# Substitutions in a minibinder against an Hcp1 family protein

The target is an Hcp1 family type VI secretion system effector from Burkholderiaceae.

Target sequence: MSDTNIFMKIAGVKGEAAAAGHVGEIDVLSWQWEMHQDARGESRHKRATIENMNFVQRVNLASSSLLQMLLQNTVASEGVLTVLAPNAQSSTTPLGKIIPPKPTLQIFMKKVMVHRIVPYGTAYGHFENVVISFEEFKREYTPQSIEGVACGVATVLYRMCDD

Starting binder sequence: SSERKKRLEAVASEIFQEFIKDNPNPNFTDAKRFLFQEMKKRGFSREDKSIAAPMIVVLVLKYREERRRRQQ

Modelled complex:
């Protein structure tokens, strides 16, 4: 059982996640993403640099698809990184329907490409760091009130390409 | 290269030992964040960090298994 509440969905890629609302997505052990603004003085008008995102997974069903994307320079139409709160739990309606827990952070990506896969195999397991790029993202942060009710969504949308 | 990976394994191990002093129940996310922060401070490249990222996951797993064995 993973100790993470993090899932990656990439169009056309099947993983092994079993969590409600994320069945068949990729279980993510860790992720990292960086953006920075280096403009000072005369370069004040420079656009921020959005680095590629990376995530670590165990080798799973998605591994072959991700490698094939890298080898063939495939563009997946969409990707979604989903982060759940550490204590997130699904709930059940009075009629027995299971409601997945609400995410605290989602990053929606368009035109996802795989740039690097760094495998690392040991007696403790076989893991991969996967580096992806995308042409556009929408970052949604969902604050949780003390009553556990979502209090709106803070959204950032950004397209990375210049003409 | 094999030499580069061995060097990065040593660096990751050193950083992980520093991390667990204040984090006796490490998770993967916090460990990776600490690793990347420390490697950035020490001037490691983006490629070095990418290679080291799965190493910290293994270190967490190994640490958890060692703690479990001591509790038996």
């Amino acid at each position: 059982m993973s100790d993470t509440n993090i899932f990656m969905k990439i169009a056309g890629v099947k993983g092994e996640a079993a969590a409600a609302g994320h069945v068949g997505e990729i279980d993510v052990l860790s992720w990292q993403w960086e953006m920075h603004q280096d403009a000072r003085g005369e370069s004040r008008h420079k656009r921020a640099t959005i680095e590629n995102m990376n995530f670590v997974q165990r080798v799973n069903l998605a591994s072959s698809s991700l490698l094939q994307m890298l080898l063939q320079n495939t563009v997946a139409s969409e990707g979604v990184l989903t982060v759940l709160a550490p204590n997130a739990q699904s709930s059940t309606t009075p009629l027995g329907k299971i409601i997945p827990p609400k995410p605290t952070l989602q990053i929606f990506m368009k035109k996802v490409m795989v740039h690097r896969i760094v495998p690392y195999g040991t007696a403790y397991g076989h893991f991969e760091n996967v580096v992806i790029s995308f042409e556009e993202f929408k970052r949604e942060y969902t604050p949780q009130s003390i009553e556990g009710v979502a209090c709106g969504v803070a959204t950032v949308l950004y397209r990375m390409c210049d003409d | 290269s094999s030499e580069r990976k061995k060097r990065l394994e040593a660096v990751a191990s050193e950083i992980f030992q520093e991390f667990i002093k204040d984090n006796p129940n490490p998770n993967f996310t916090d460990a990776k964040r600490f690793l990347f922060q420390e490697m950035k401070k020490r001037g490691f490249s983006r490629e070095d960090k990418s290679i080291a990222a799965p190493m910290i996951v293994v270190l967490v797993l190994k640490y958890r298994e060692e703690r479990r064995r001591r509790q038996q």

All structures and outcomes here are computed predictions, untested by experiment.

## Lysine 40 to asparagine

Following substitution of lysine 40 to asparagine, predicted affinity is maintained relative to the template, meaning the best design so far (here, the starting binder). Lys40, in helix 2, forms a salt bridge with target Glu34, whereas Asn40 makes no lasting contact. The bridge appears dispensable, and the template stays unchanged.

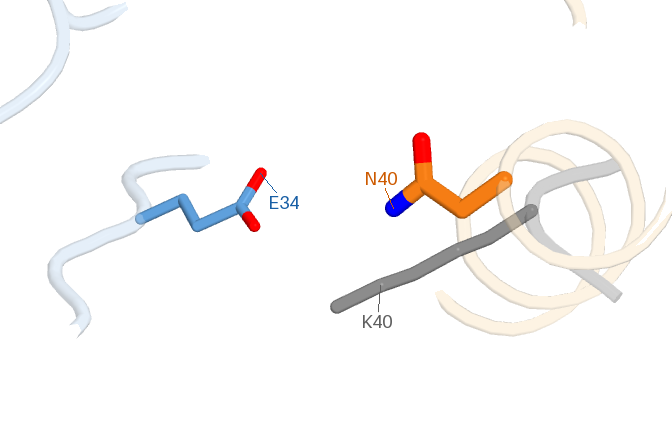
Lysine 40 (gray) to asparagine (orange), with target Glu34 (blue). Dashes in these pictures mark polar contacts in a single prediction; only those that persist from model to model count as bonds in the text.

## Leucine 61 to glutamate

Leucine 61 to glutamate is predicted to impair binding severely. Leu61, in helix 3, rests against target Phe127, and the variant cannot be placed reliably on the target. A charge is probably costly beside this aromatic ring. Leu61 stays.

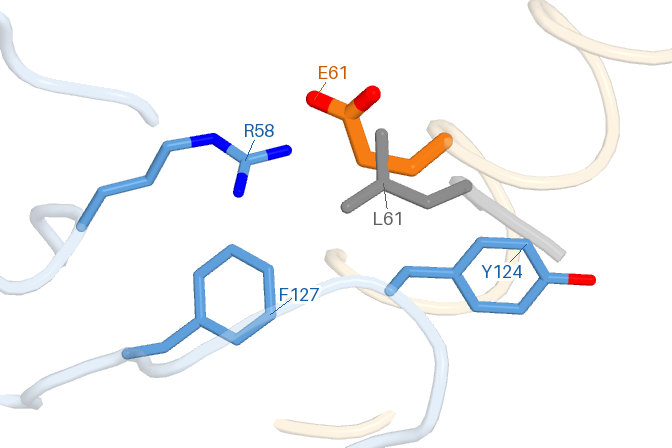
Leucine 61 to glutamate, with target Arg58, Tyr124 and Phe127.

## Glutamate 9 to methionine

With glutamate 9 to methionine, modelled affinity sinks far below the template's. Glu9, in helix 1, lies against target Tyr120 and hydrogen bonds to it. Methionine lacks the carboxylate, which may be why the variant has no well-defined binding position. Glu9 stays.

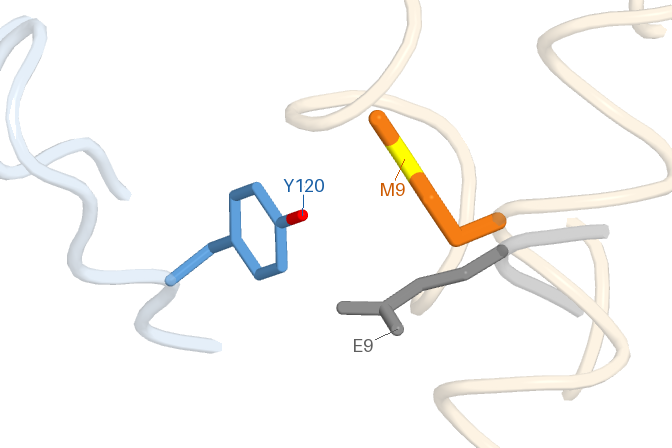
Glutamate 9 to methionine, with target Tyr120.

## Leucine 61 to threonine

For predicted binding, leucine 61 to threonine is very harmful and is rejected. Again, no dependable complex emerges. Threonine is uncharged, so the two substitutions here together suggest that target Phe127 needs a sizeable nonpolar partner.

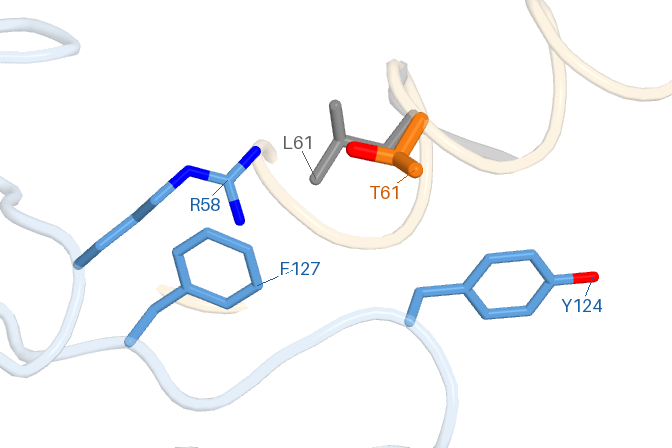
Leucine 61 to threonine, superimposed on the template's pose, with target Arg58, Tyr124 and Phe127.

## Serine 50 to tyrosine

Changing serine 50 to tyrosine brings a large improvement in predicted binding. Ser50, in helix 3, hydrogen bonds only to target Asn129. Tyr50 keeps the backbone hydrogen bond and trades the other for packing against target Asn54, Arg116 and Val131. Its ring probably fills space that serine leaves empty. Binder Lys5 also gains contact with target Tyr120. This variant becomes the template.

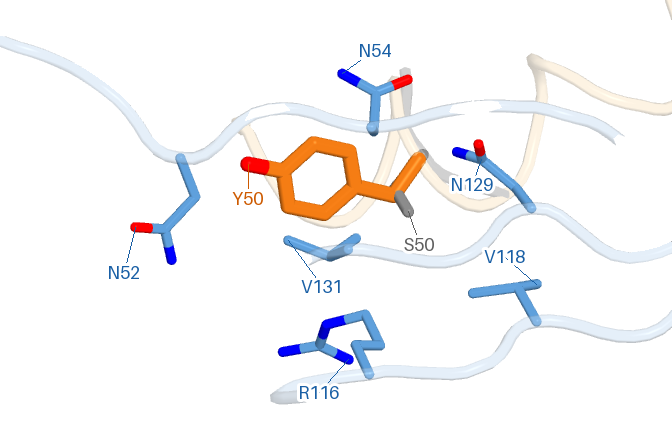
Serine 50 to tyrosine, with target Asn54, Arg116, Asn129 and Val131.

## Glutamate 9 to aspartate

Should glutamate 9 be changed to aspartate, recognition of the target is expected to deteriorate. Asp9 keeps the charge and the hydrogen bond to target Tyr120 but loses the packing against it. Glutamate's extra methylene therefore seems useful, and Glu9 remains.

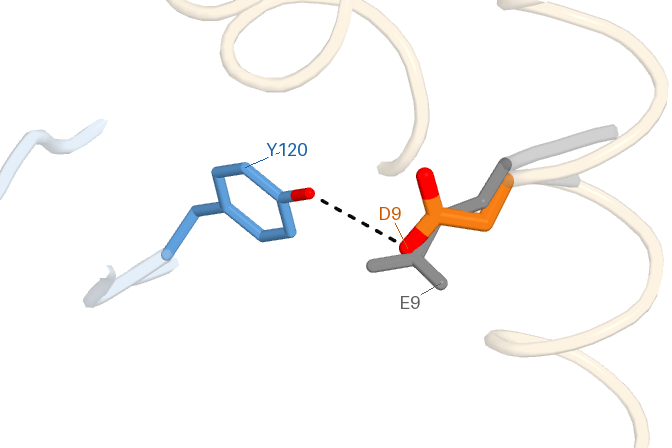
Glutamate 9 to aspartate, with target Tyr120.

## Tyrosine 50 to leucine

After substitution of tyrosine 50 to leucine, computed affinity decreases relative to the template. Leu50 preserves the contacts with target Asn54, Val131 and Asn129 but misses Arg116. An aromatic face suits arginine's flat guanidinium group, which may explain tyrosine's advantage. Tyr50 is retained.

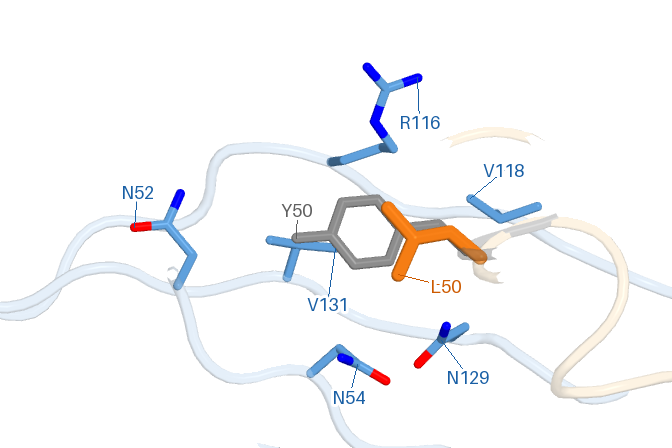
Tyrosine 50 to leucine, with target Asn54, Arg116, Asn129 and Val131.

## Alanine 53 to isoleucine

Alanine 53 to isoleucine is a major predicted impairment and is discarded. Both side chains touch target Asn129 from helix 3, so the contacts do not explain the result. There may be too little room for a branched residue.

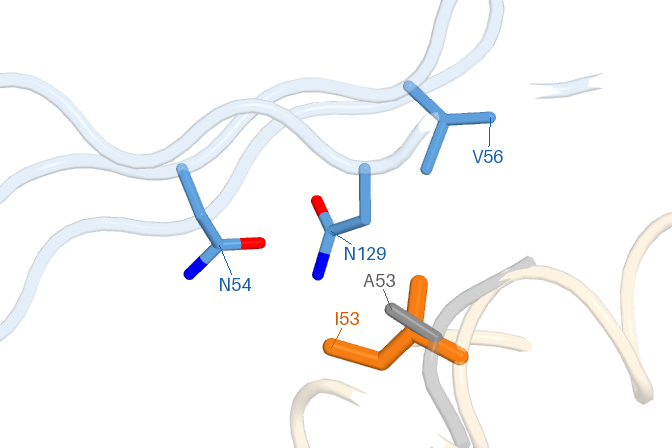
Alanine 53 to isoleucine, with target Asn54, Val56 and Asn129.

## Phenylalanine 28 to lysine

With phenylalanine 28 to lysine, predicted affinity falls below the template's. Phe28, in helix 2, lies against target Asp3 and Leu29. Lys28 still touches Leu29 and forms a salt bridge with Asp3, but contacts shift elsewhere.

Binder Val57 exchanges target Phe127 for Leu29, and binder Leu61 gains target Tyr124, while binder Lys5 and Val58 lose target Tyr120 and Thr122, respectively. The lost packing may outweigh the gains. Phe28 stays.

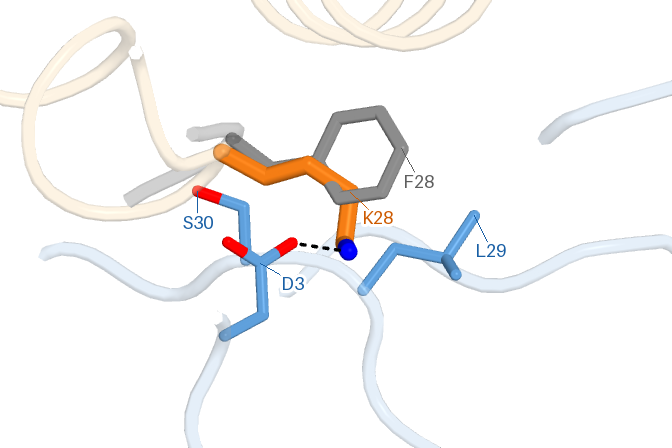
Phenylalanine 28 to lysine, with target Asp3, Leu29 and Ser30.

## Glutamate 47 to glycine

For modelled binding, glutamate 47 to glycine is inconsequential. Glu47, in helix 3, meets target Arg116 through packing and a salt bridge, while Gly47 only grazes it. This charge pair apparently adds little, as is common where water competes. The template is unchanged.

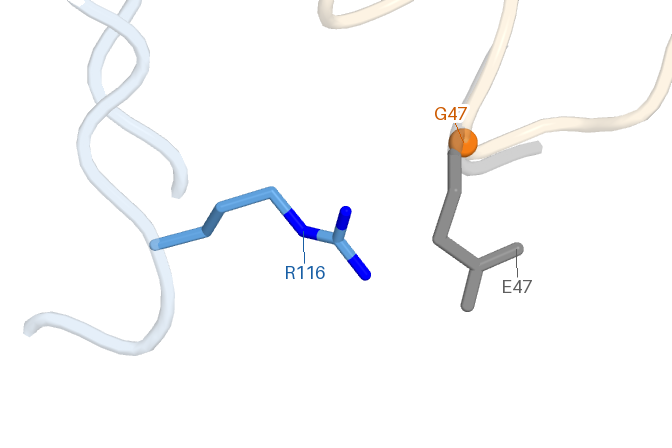
Glutamate 47 to glycine, with target Arg116.

## Arginine 68 to phenylalanine

Changing arginine 68 to phenylalanine makes no appreciable difference to predicted binding. Neither residue, late in helix 3, engages the target consistently, although binder Glu65 gains a hydrogen bond to target Tyr124. The ring seems to lack a partner and is not adopted.

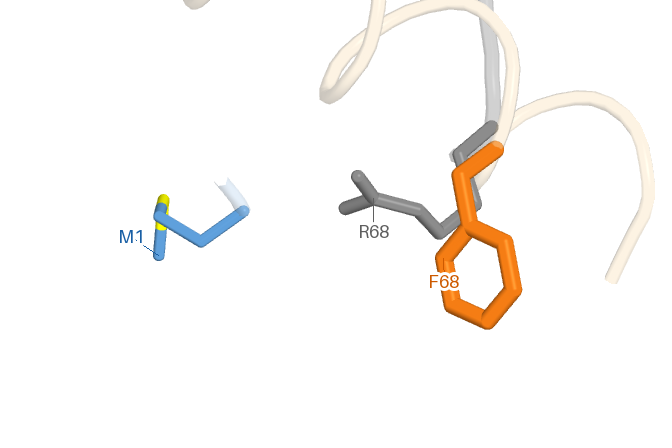
Arginine 68 to phenylalanine, with target Met1.

## Phenylalanine 36 to tryptophan

Should phenylalanine 36 be changed to tryptophan, recognition is predicted to improve. Phe36, in helix 2, contacts only target Gln32. The larger Trp36 also reaches target Glu34 and Asn54 and hydrogen bonds to Glu34, which a phenyl ring cannot do. These gains appear to outweigh the loss of binder Lys40's salt bridge to that glutamate. This variant becomes the template.

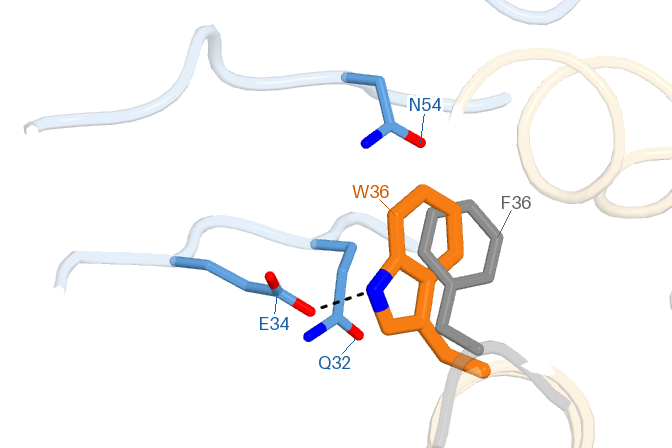
Phenylalanine 36 to tryptophan, with target Gln32, Glu34 and Asn54.

## Tyrosine 50 to methionine

Following tyrosine 50 to methionine, predicted affinity decreases sharply from the template's. Met50 keeps target Val131 and the backbone bond to Asn129 but loses Asn54 and Arg116. Binder Trp36 also releases target Glu34, which pairs with binder Lys40 again. A flexible chain seems a poor replacement for the broad ring, and Tyr50 stays.

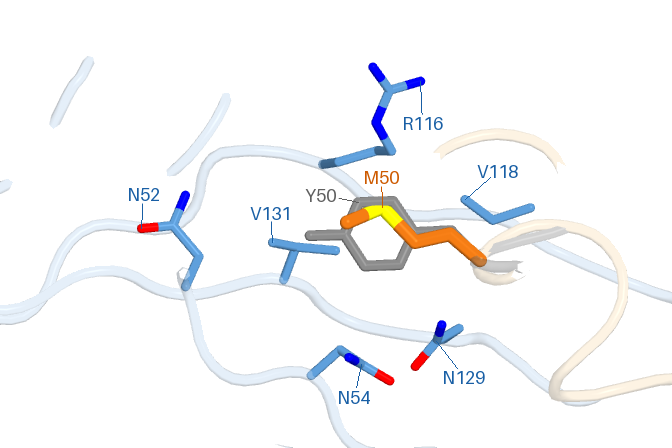
Tyrosine 50 to methionine, with target Asn54, Arg116, Asn129 and Val131.

## Proline 54 to glutamate

Proline 54 to glutamate is a severe impairment to computed binding. Pro54, in helix 3, nestles against target Tyr120 and Asn129, whereas the variant's placement is uncertain. This site probably accommodates a compact nonpolar ring better than a longer, charged chain. Pro54 is retained.

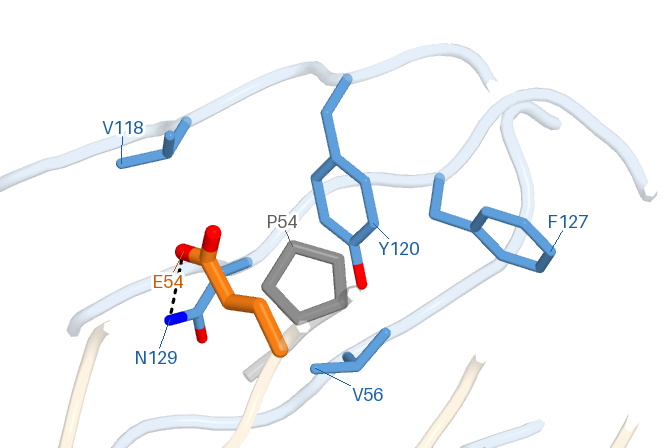
Proline 54 to glutamate, with target Tyr120, Phe127 and Asn129.

## Threonine 29 to glutamine

With threonine 29 to glutamine, predicted affinity rises above the template's. Thr29, in helix 2, only brushes target Ile6, Leu29 and Ser30. Gln29 settles against target Ser30 and Trp31 and hydrogen bonds to the Trp31 backbone. Its greater length probably brings the amide within reach of the strand. This variant becomes the template.

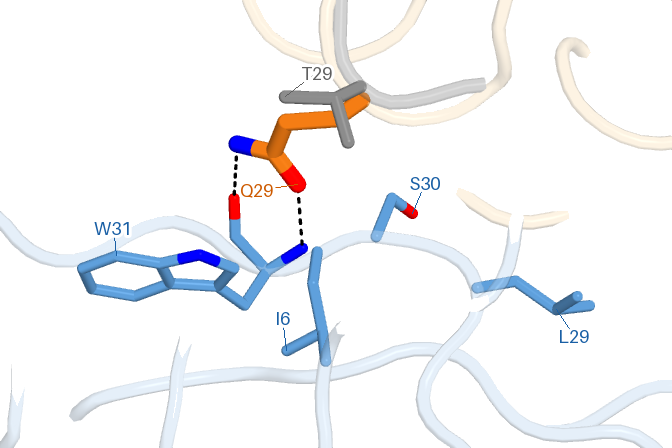
Threonine 29 to glutamine, with target Ile6, Leu29, Ser30 and Trp31.

## Glutamate 47 to histidine

For predicted binding, glutamate 47 to histidine is of little consequence. In this template Glu47 simply lies against target Arg116, and His47 hydrogen bonds to it instead. As with glycine, the position appears tolerant. Glu47 stays.

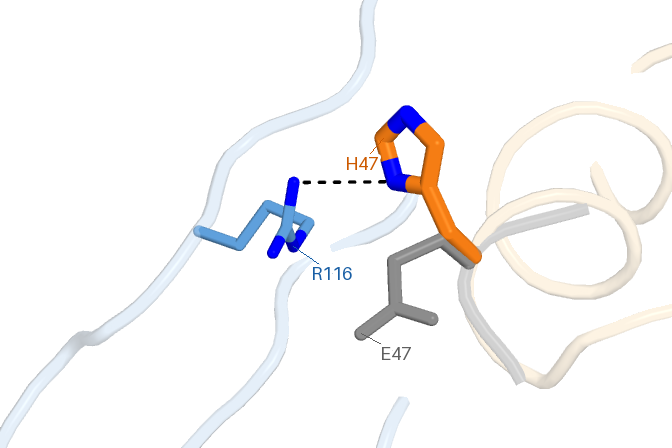
Glutamate 47 to histidine, with target Arg116.

## Lysine 32 to leucine

Changing lysine 32 to leucine leaves modelled binding about the same. Both residues pack from helix 2 against target Ser30 and Trp31. The variant loses hydrogen bonds from binder Lys32 to target Asn54 and from binder Glu65 to target Tyr124, suggesting that neither is essential. The template keeps Lys32.

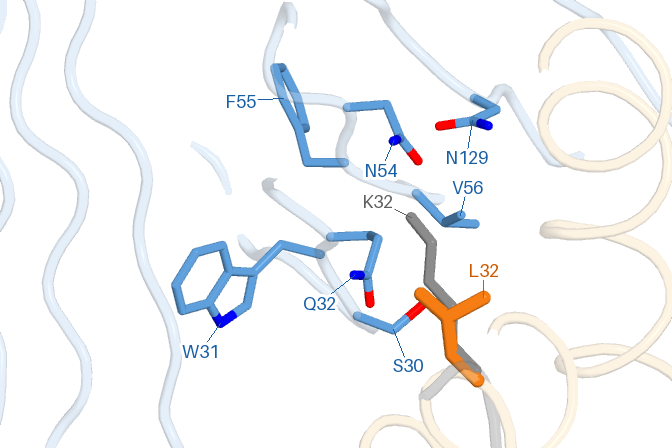
Lysine 32 to leucine, with target Ser30, Trp31 and Asn54.

## Phenylalanine 28 to histidine

Should phenylalanine 28 be changed to histidine, recognition is expected to continue essentially unaltered. His28 keeps target Leu29 but loses Asp3, while binder Lys32 gains target Val56. Given the decline with lysine, a flat ring may be what matters here. Phe28 remains.

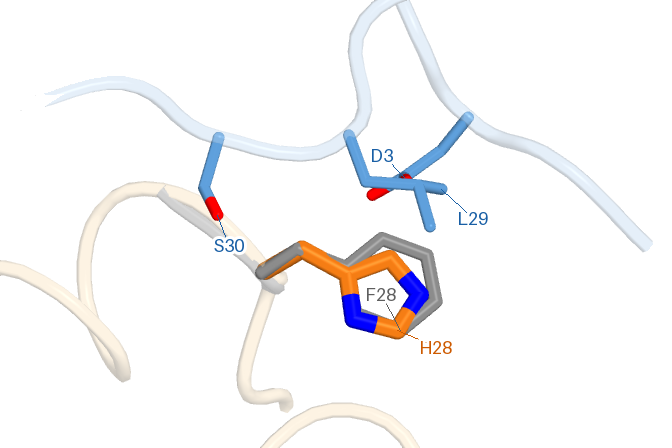
Phenylalanine 28 to histidine, with target Asp3, Leu29 and Ser30.

## Lysine 5 to glycine

After substitution of lysine 5 to glycine, predicted affinity is maintained. Lys5, in helix 1, leans on target Tyr120, and Gly5 has no persistent contact. That packing appears peripheral, and the template is unchanged.

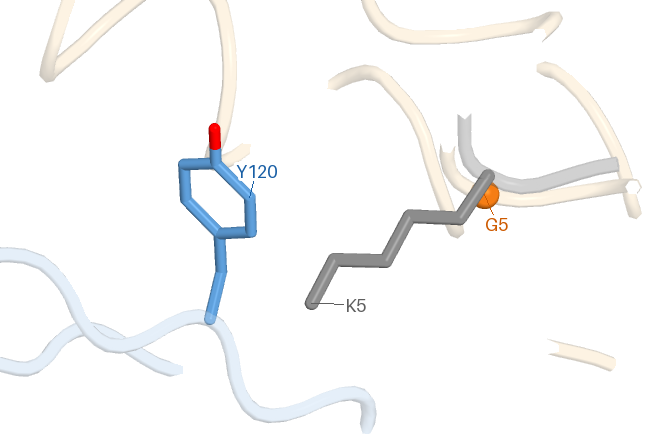
Lysine 5 to glycine, with target Tyr120.

## The resulting design

The best design combines serine 50 to tyrosine, phenylalanine 36 to tryptophan and threonine 29 to glutamine. It is predicted to bind far better than the starting binder, with a confidently modelled interface.

Final binder sequence: SSERKKRLEAVASEIFQEFIKDNPNPNFQDAKRFLWQEMKKRGFSREDKYIAAPMIVVLVLKYREERRRRQQ

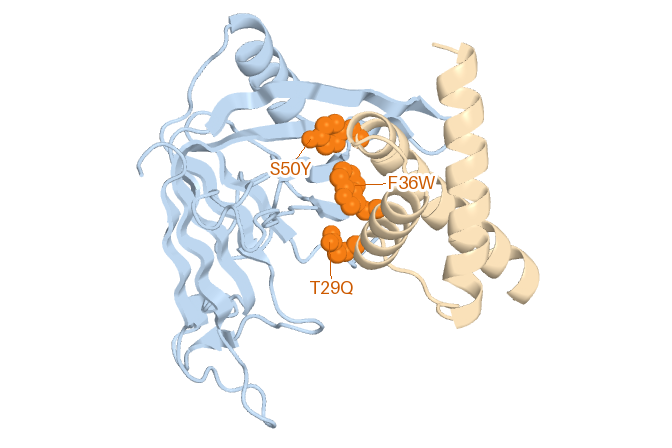
The final complex, with the target pale blue, the binder pale orange and the substituted side chains as orange spheres.

## What this target wants from a binder

The predictions favor side chains that cover more of the target's strands while offering polar groups. Tyrosine at binder position 50 spans target Asn54, Arg116 and Val131, tryptophan at 36 bonds to target Glu34, and glutamine at 29 reaches the backbone of target Trp31.

They also favor keeping the binder's nonpolar Leu61 against target Phe127, its compact Ala53 and Pro54 against target Asn129, its Glu9 against target Tyr120, and a ring at position 28 against target Leu29.

They disfavor glutamate or threonine at binder position 61, glutamate at 54, branched bulk at 53, lysine at 28, aliphatic replacements at 50, and shorter or nonpolar ones at 9. Binder positions 5, 32, 40, 47 and 68 tolerate the substitutions tried, which suggests that close fit contributes more to predicted affinity than the salt bridges tested.